# Side-chain swaps in a minibinder for a metal-sensitive transcriptional repressor

The target is a metal-sensitive transcriptional repressor.

Target sequence: MKQCMNSENLHRRLKKIIGQVQAIDRMIDEDVPCEDVLAQLNAAKSALHKVGQVVLEGHISHCVRDGLEHGDPEETIARFTKAVERFANMI

Starting binder: SPEILAVLRILIATVIRIIRKKIKQVKASSNKEIAKQLVAQIDGHKGILRQLVDMFREYDEEDEDLERYERILDDIDDFIEDFAKENQ

Predicted starting complex, target first:
Amino acid sequence: MKQCMNSENLHRRLKKIIGQVQAIDRMIDEDVPCEDVLAQLNAAKSALHKVGQVVLEGHISHCVRDGLEHGDPEETIARFTKAVERFANMI
Amino acid sequence: SPEILAVLRILIATVIRIIRKKIKQVKASSNKEIAKQLVAQIDGHKGILRQLVDMFREYDEEDEDLERYERILDDIDDFIEDFAKENQ
Repeated sequence: MKQCMNSENLHRRLKKIIGQVQAIDRMIDEDVPCEDVLAQLNAAKSALHKVGQVVLEGHISHCVRDGLEHGDPEETIARFTKAVERFANMI
Repeated sequence: SPEILAVLRILIATVIRIIRKKIKQVKASSNKEIAKQLVAQIDGHKGILRQLVDMFREYDEEDEDLERYERILDDIDDFIEDFAKENQ
């Protein structure tokens, strides 16, 4: 696994989201009001957006810094631009 | 290094452009829930911009662009704060 991300923090956040999604799956069968299901879906979506932010922060801390000091400037810009555009598309 | 700073300016400009585009989308939106989602995205991108500006400062804390970048960050903070007050 590439070491440019805080993997322990990311795994912990993703584990919580997996639990959230599993709870939503169970709510489908429990006659829970629709608005409560939607609220939980929105919470999971927000948590995924935060994961995206943490990924990009790790990318900057490690891969961008390394590229600035040791790598090809054009490749560093292209990889960062692709990453930030993908984050921007997370609605 | 002048080369490192030149690259960082490009990365910073890219994030600023994204944030400004989203601010325009907020101002054009008539749907409060869509606008709230866009502002949350802006806040996330502001965090990224802050990280890049801090990195820029590590390489040259006396560069005159730093004052401009900090002013841009302050303007973004003001926008988010003003939006929150108007949509409590």

All structures and effects on binding described here come from computational prediction, not from experiments at the bench.

## E3W

Binding to the target under E3W is predicted to be severely impaired. The binder's E3, on its first helix, makes no lasting contact with the target, yet with tryptophan there the complex can no longer be placed reliably. A bulky indole near the target's P73 may be hard to accommodate, though no contacts confirm this. The starting design remains the current lead.

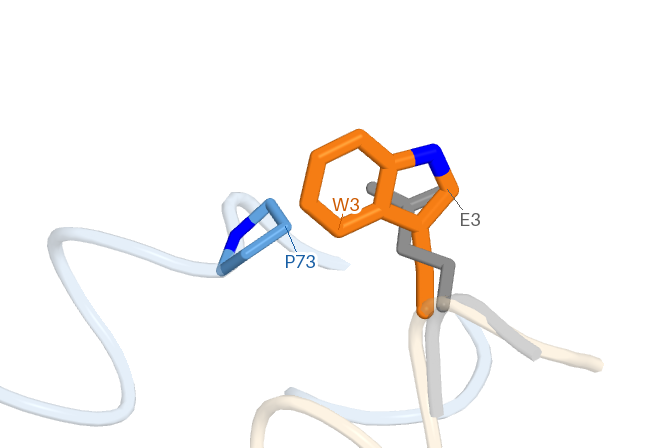
E3W overlaid on the earlier design's pose near target P73, with the old side chain gray, the new one orange and target residues blue. Throughout, dashed lines are the polar contacts of just the one model drawn; the text follows the consensus of the predictions, so the two can differ.

## L8R

Should L8R be adopted, the target is expected to be held more weakly. Arginine still lies against the target's L68, as leucine did, but the binder's I4 loses L68 and its Y59 loses the target's E69, hydrogen bond included. A charged group probably sits poorly beside this nonpolar patch, so L8 stays.

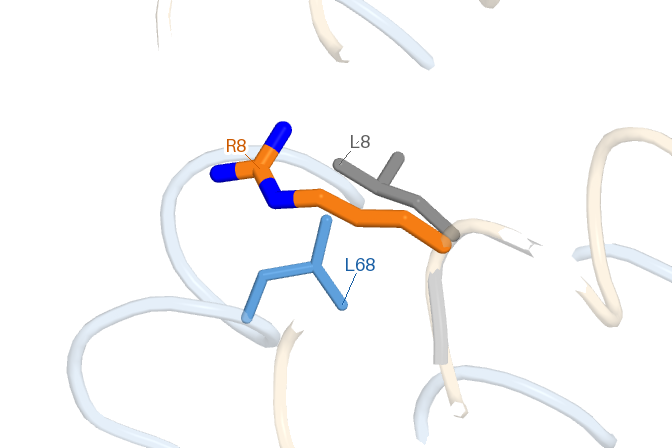
L8R beside target L68.

## G47A

Following G47A, the modelled complex is more stable. Glycine, on the binder's second helix, has no consistent contact, and alanine only grazes the target's Q53 and E57. So little contact hardly explains the gain; alanine may instead steady the helix, since it favors that conformation much more than glycine does. This candidate becomes the current lead.

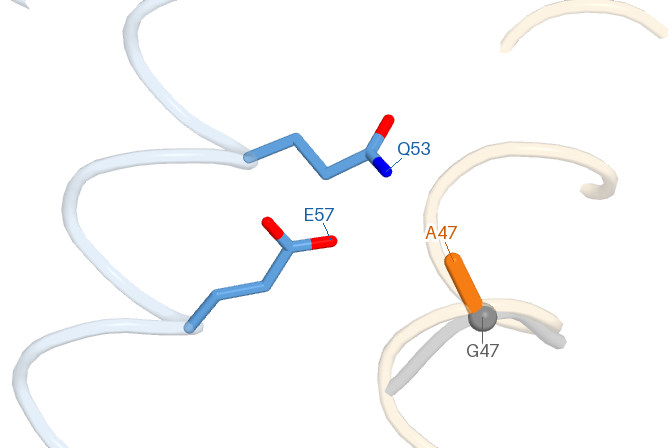
G47A with target Q53 and E57.

## V7L, I48T and E58M

The binder bearing V7L, I48T and E58M is predicted to engage the target far less tightly than the current lead does, and no trustworthy arrangement emerges. In the lead, V7 rests on the target's L68, P73 and I77, I48 sits against its L56, E57 and I60, and E58 forms a salt bridge with its R65. Threonine makes a central position smaller and more polar, methionine cannot pair with a charge, and leucine needs more room than valine. Any of these could matter, and none is kept.

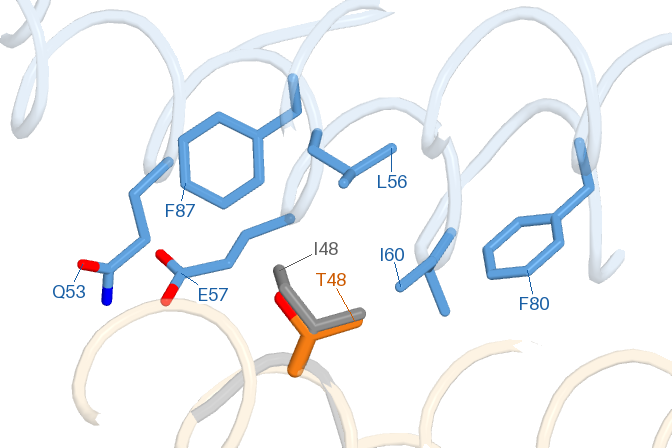
I48T overlaid on the earlier design's pose, among target L56, E57, I60 and F80.

## V7T, Q41N and M55L

If you make V7T, Q41N and M55L in this binder, predicted binding goes up. T7 keeps the target's L68 and I77 but lets go of P73. Q41 lay against the target's H49 and I91 and hydrogen-bonded to the M90 backbone; the shorter N41 stays on I91 while hydrogen-bonding to H49 and the F87 backbone. L55 meets the target's L68, where methionine met I60 and R65.

Elsewhere, the binder's L38, H45 and I48 gain the target's I91, V84 and F80, respectively, while its I18 loses A88. The two surfaces seem to settle together better, although no single swap can claim the credit. All three enter the current lead.

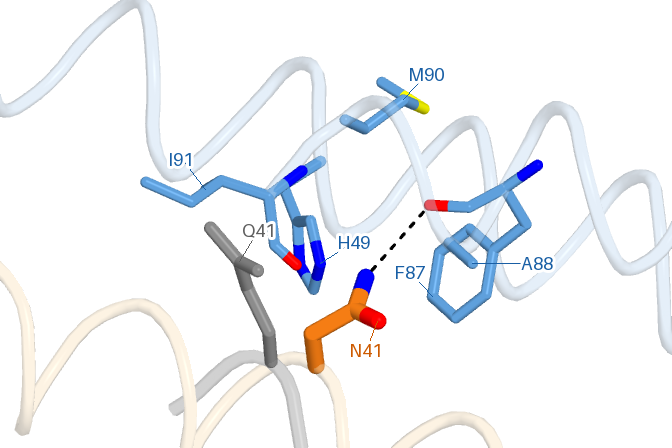
Q41N with target H49, F87, M90 and I91.

## E3I, L8E and N41V

The way I read the prediction, combining E3I, L8E and N41V is a heavy loss for binding. I3 just brushes the target's P73, and E8 puts a charge against its L68. V41 keeps the target's I91, but its side chain cannot make asparagine's hydrogen bonds to H49 and the F87 backbone. The binder's K22 also comes away from the target's A88, and H45 from V84. The charge at position 8 echoes L8R, but the lost hydrogen bonds are just as plausible a cause. The candidate is dropped.

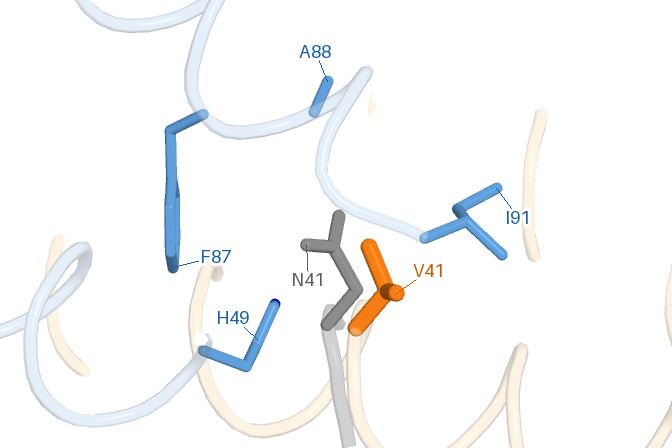
N41V with target H49, F87, A88 and I91.

## E3Q

Binding to the target under E3Q is predicted to be preserved. Glutamine settles against the target's P73, which glutamate did not hold. The binder's L55 gains the target's R65, while its Q51 loses a hydrogen bond to the E57 backbone. Position 3 apparently accepts a polar residue of similar size without needing the charge. With no clear advantage, the current lead keeps E3.

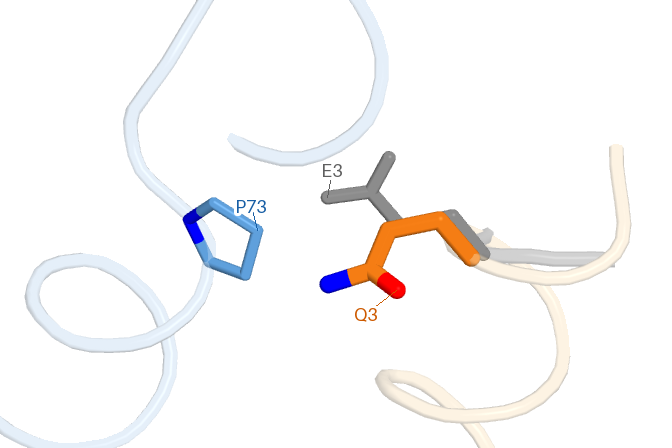
E3Q beside target P73.

## K22Y

Should K22Y be adopted, the target is expected to be held much more weakly. Tyrosine, on the first helix, reproduces lysine's contact with the target's A88, including the backbone hydrogen bond. The losses lie on the second helix: the binder's Q37 and N41 give up hydrogen bonds to the target's K45 and H49, and L38 leaves I91. A new bond from N41 to the A88 backbone does not make up for them.

The rigid ring may displace its neighbors, and lysine's positive charge may also suit the nearby end of the target chain. K22 stays.

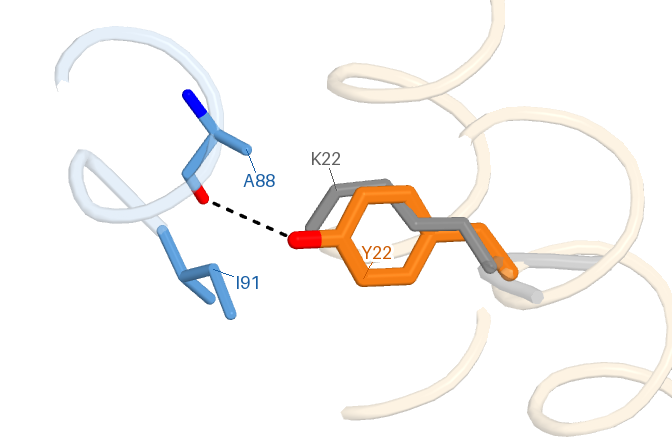
K22Y with target A88 and I91.

## I4E, Q37F and A40Y

Following I4E, Q37F and A40Y, the computed complex is less stable. E4 places a charge against the target's L68. F37 only skims the target's K45 and I91, losing glutamine's hydrogen bond to K45. Y40 reaches further than alanine, lying along the target's S46 and H49 and bonding to the S46 backbone.

The binder's L11 and L55 also gain the target's V64 and R65, while Y59 trades E69 for L68. The added contact evidently does not offset the costs, perhaps the new charge and lost polar pairings, and the current lead is unchanged.

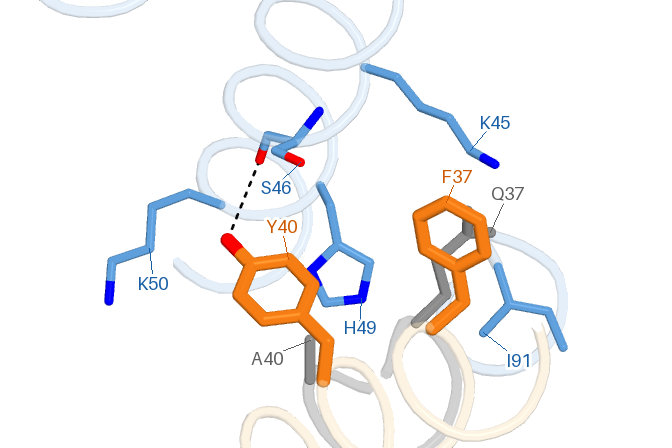
Q37F and A40Y with target K45, S46, H49 and I91.

## Q37H

The binder bearing Q37H is predicted to engage the target about as tightly as the current lead does. Histidine gives up the hydrogen bond to the target's K45 and keeps only a faint touch on I91, while the binder's N41 gains A88. The K45 bond therefore looks dispensable, and its loss alone is unlikely to explain the previous candidate. Q37 is retained.

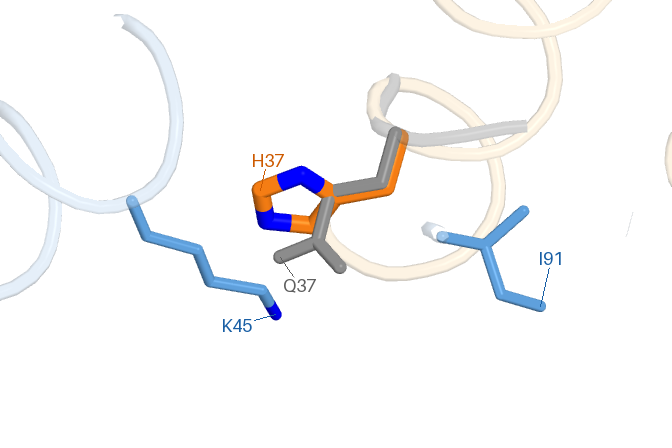
Q37H with target K45 and I91.

## N41L

If you make N41L in this binder, predicted binding goes down. Leucine fits against the target's H49, F87 and A88, but the hydrogen bonds to H49 and the F87 backbone disappear, as does the contact with I91. The binder's H45 also loses the target's V84, though L55 gains R65. Leucine and asparagine are similar in size, so this single swap suggests that the polar amide is what the site rewards. N41 stays.

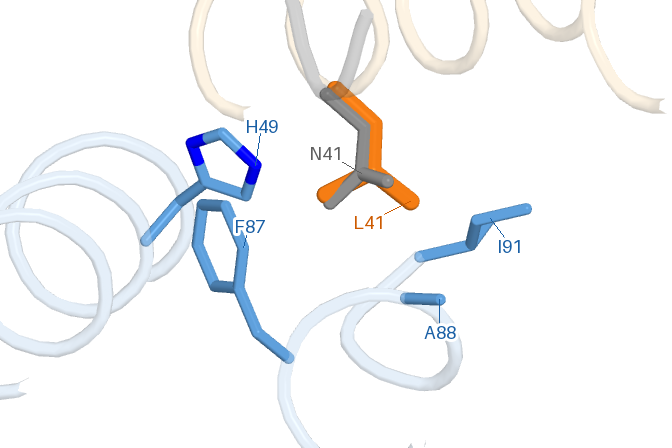
N41L with target H49, F87, A88 and I91.

## K22H, A47K and L52Q

As I see the modelled result, making K22H, A47K and L52Q together is a loss for binding. H22 still touches the target's A88 but no longer bonds to its backbone. K47 lies along the target's E57 without forming a salt bridge. Q52 keeps the target's F80 and loses I60, bringing a polar group into a hydrophobic spot.

The binder's L11, T14 and N41 gain some contact, but Q37 and N41 lose hydrogen bonds to the target's K45 and F87 backbone, and H45 leaves V84. Positions 22 and 52 are both reasonable suspects, and none of the swaps goes forward.

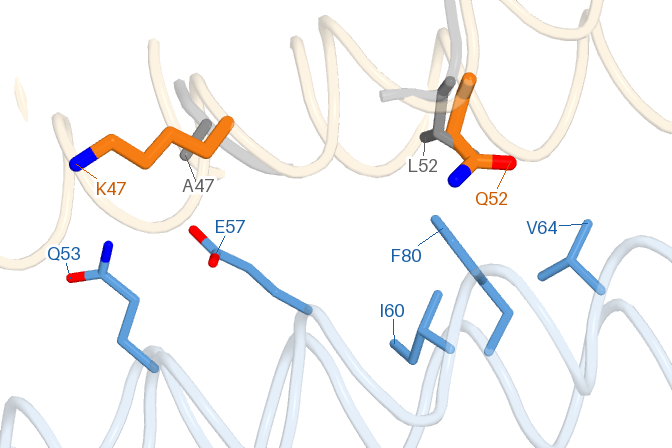
L52Q and A47K with target Q53, E57, I60 and F80.

## E3Q, Q37D and E61P

Binding to the target under E3Q, Q37D and E61P is computed to be essentially preserved. Q3 again meets the target's P73. D37 turns the hydrogen bond with the target's K45 into a salt bridge and keeps I91. The binder's position 61, in a loop, stays clear of the target as either residue. A salt bridge at the rim may earn little because water already solvates both charges well. The current lead stands.

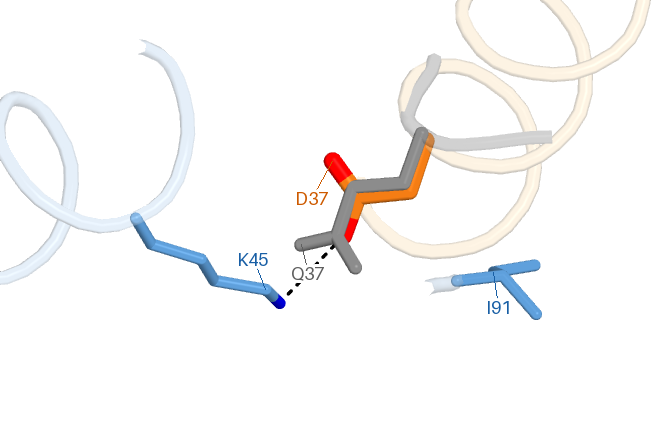
Q37D with target K45 and I91.

## T7K, L11Y and E58Q

Should T7K, L11Y and E58Q be adopted, the target is predicted to be held far more weakly, with no dependable binding geometry. In the current lead, T7 and L11 cover a nonpolar stretch formed by the target's L68, I77 and F80. Lysine brings charge there and tyrosine adds bulk and a hydroxyl, while Q58 removes the charge that paired with the target's R65. Their effects cannot be separated, and all three are discarded.

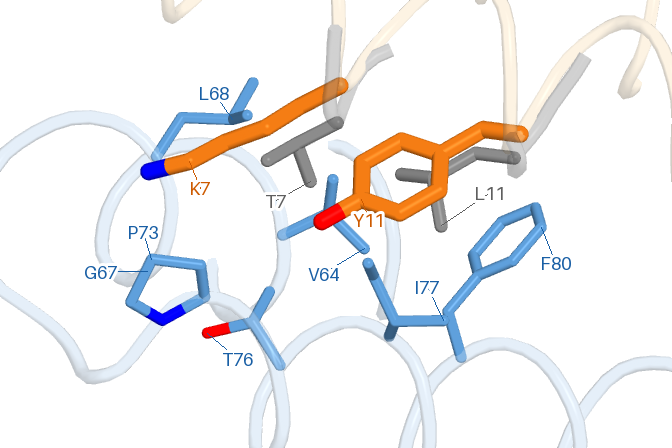
L11Y and T7K overlaid on the earlier design's pose, near target V64, L68, I77 and F80.

## E3H, T7F and H45L

Following E3H, T7F and H45L, the modelled complex is about equally stable. H3 makes no persistent contact. F7 adds the target's P73 to the L68 and I77 that threonine covered. L45 retains the target's F87 but loses histidine's contacts with V84 and A88.

The binder's I4 shifts from the target's L68 to E69, N41 gains A88, and Q51 loses its hydrogen bonds to S61 and the E57 backbone. Gains and losses may cancel, but position 7 seems to have room for a large nonpolar ring. The current lead is kept.

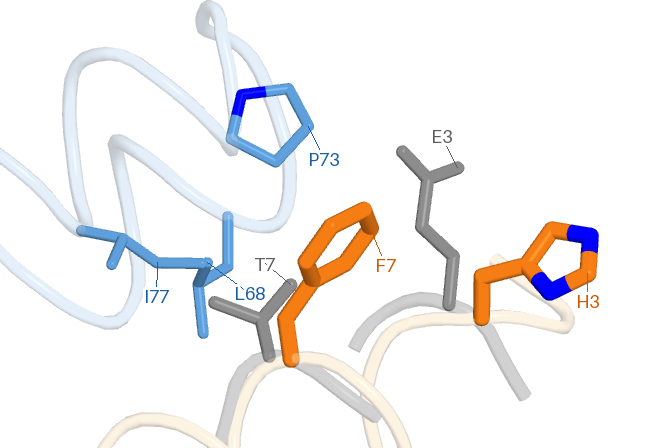
T7F and E3H with target L68, P73 and I77.

## A47N

The binder bearing A47N is expected to engage the target about as tightly as the current lead does. Like alanine, asparagine only grazes the target's Q53 and E57. The binder's N41 gains the target's F87, while Q51 loses E57 and its bond to S61, at little apparent cost. Asparagine is a poorer helix former than alanine, so the earlier gain here may owe more to replacing flexible glycine than to alanine itself. A47 stays.

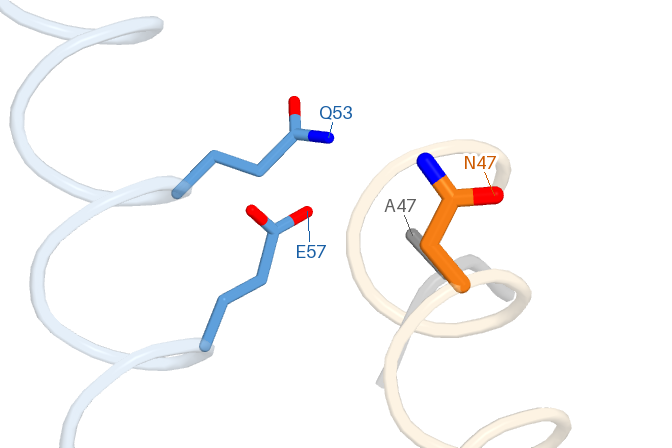
A47N with target Q53 and E57.

## L11A, Q37L and Q51Y

If you make L11A, Q37L and Q51Y in this binder, predicted binding drops sharply, and the model finds no convincing placement. Alanine removes most of the side chain that rested on the target's I77 and F80. Leucine cannot hydrogen-bond to the target's K45, and tyrosine puts a large ring where glutamine fitted against its E57, I60 and S61. Since position 37 has tolerated other swaps, a cavity at 11 or crowding at 51 seems likelier, though neither is tested alone. The candidate is set aside.

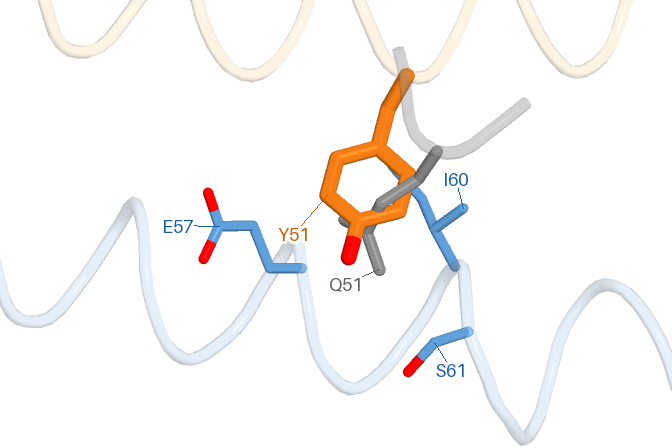
Q51Y overlaid on the earlier design's pose, with target E57, I60 and S61.

## L11M, H45L and K85R

To my eye, the combination of L11M, H45L and K85R is a predicted gain for binding. M11 keeps the target's F80 and exchanges I77 for V64. L45 again touches only the target's F87, and position 85, on the binder's third helix, remains away from the target. The binder's V15 takes over the target's V84 from I18, and N41 gains A88.

Flexible methionine may fit the hydrophobic surface better than leucine. However, H45L has appeared only in combinations, so its share is unknown, as is that of K85R. All three join the current lead.

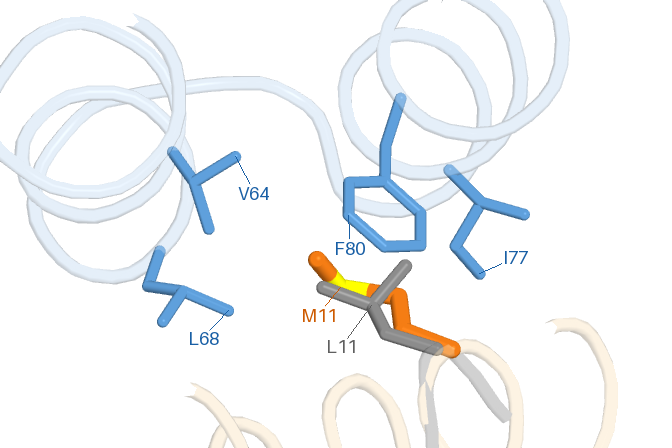
L11M with target V64, L68, I77 and F80.

## Q37D, L38I and D74G

Binding to the target under Q37D, L38I and D74G is predicted to be largely preserved. D37 once more forms a salt bridge with the target's K45 and keeps I91, which I38 contacts just as leucine did. Position 74, on the binder's third helix, does not engage the target before or after. Again the salt bridge comes with no clear benefit, and the swaps are not kept.

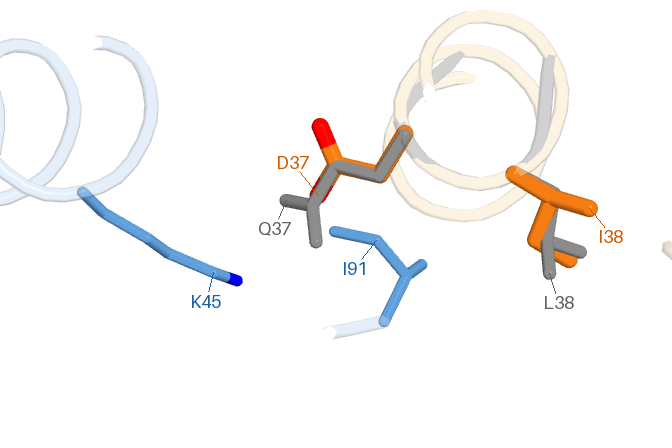
Q37D and L38I with target K45 and I91.

## The resulting design

The best design overall carries V7T, L11M, Q41N, H45L, G47A, M55L and K85R. It is predicted to bind far better than the starting design, with a confidently modelled interface.

Final binder: SPEILATLRIMIATVIRIIRKKIKQVKASSNKEIAKQLVANIDGLKAILRQLVDLFREYDEEDEDLERYERILDDIDDFIEDFARENQ

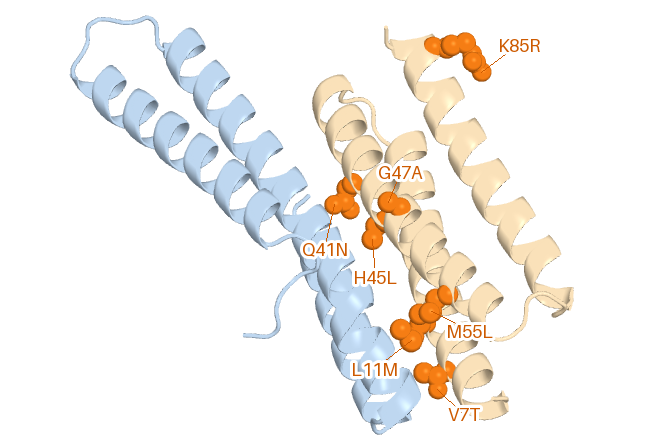
The whole final complex, with the target pale blue, the binder pale orange and side chains that differ from the start shown as orange spheres.

## What this target wants from a binder

The predictions favor a hydrophobic center that covers the target's L56, I60, V64, L68, I77, F80, V84 and F87. The binder supplies it through I4, L8, I10, M11 and V15 on the first helix and L45, I48, L52 and L55 on the second, where medium-sized nonpolar side chains appear to suit. Position 7 accepts valine, threonine or phenylalanine. Charges facing the target's L68 are best avoided, most clearly at binder position 8. Candidates with alanine or tyrosine at 11, or polar residues at 48 or 52, also fare poorly, though always alongside other swaps.

Near the end of the target chain, the predictions favor specific polar partners: asparagine at binder position 41 for the target's H49 and F87 backbone, and lysine at 22 for the A88 and I91 backbone. Leucine at 41 and tyrosine at 22 each lower predicted binding on their own. Along the edge, the binder's Q51, E58 and Y59 pair with the target's E57, R65 and E69. They are sensible to keep, although none is tested alone and Q51's hydrogen bonds can lapse at little cost.

At the margins, the predictions prefer alanine to glycine at binder position 47 and accept glutamine, histidine or aspartate at 37. Even position 3, which contributes little contact, has limits: the predictions favor a polar residue there and weigh heavily against tryptophan.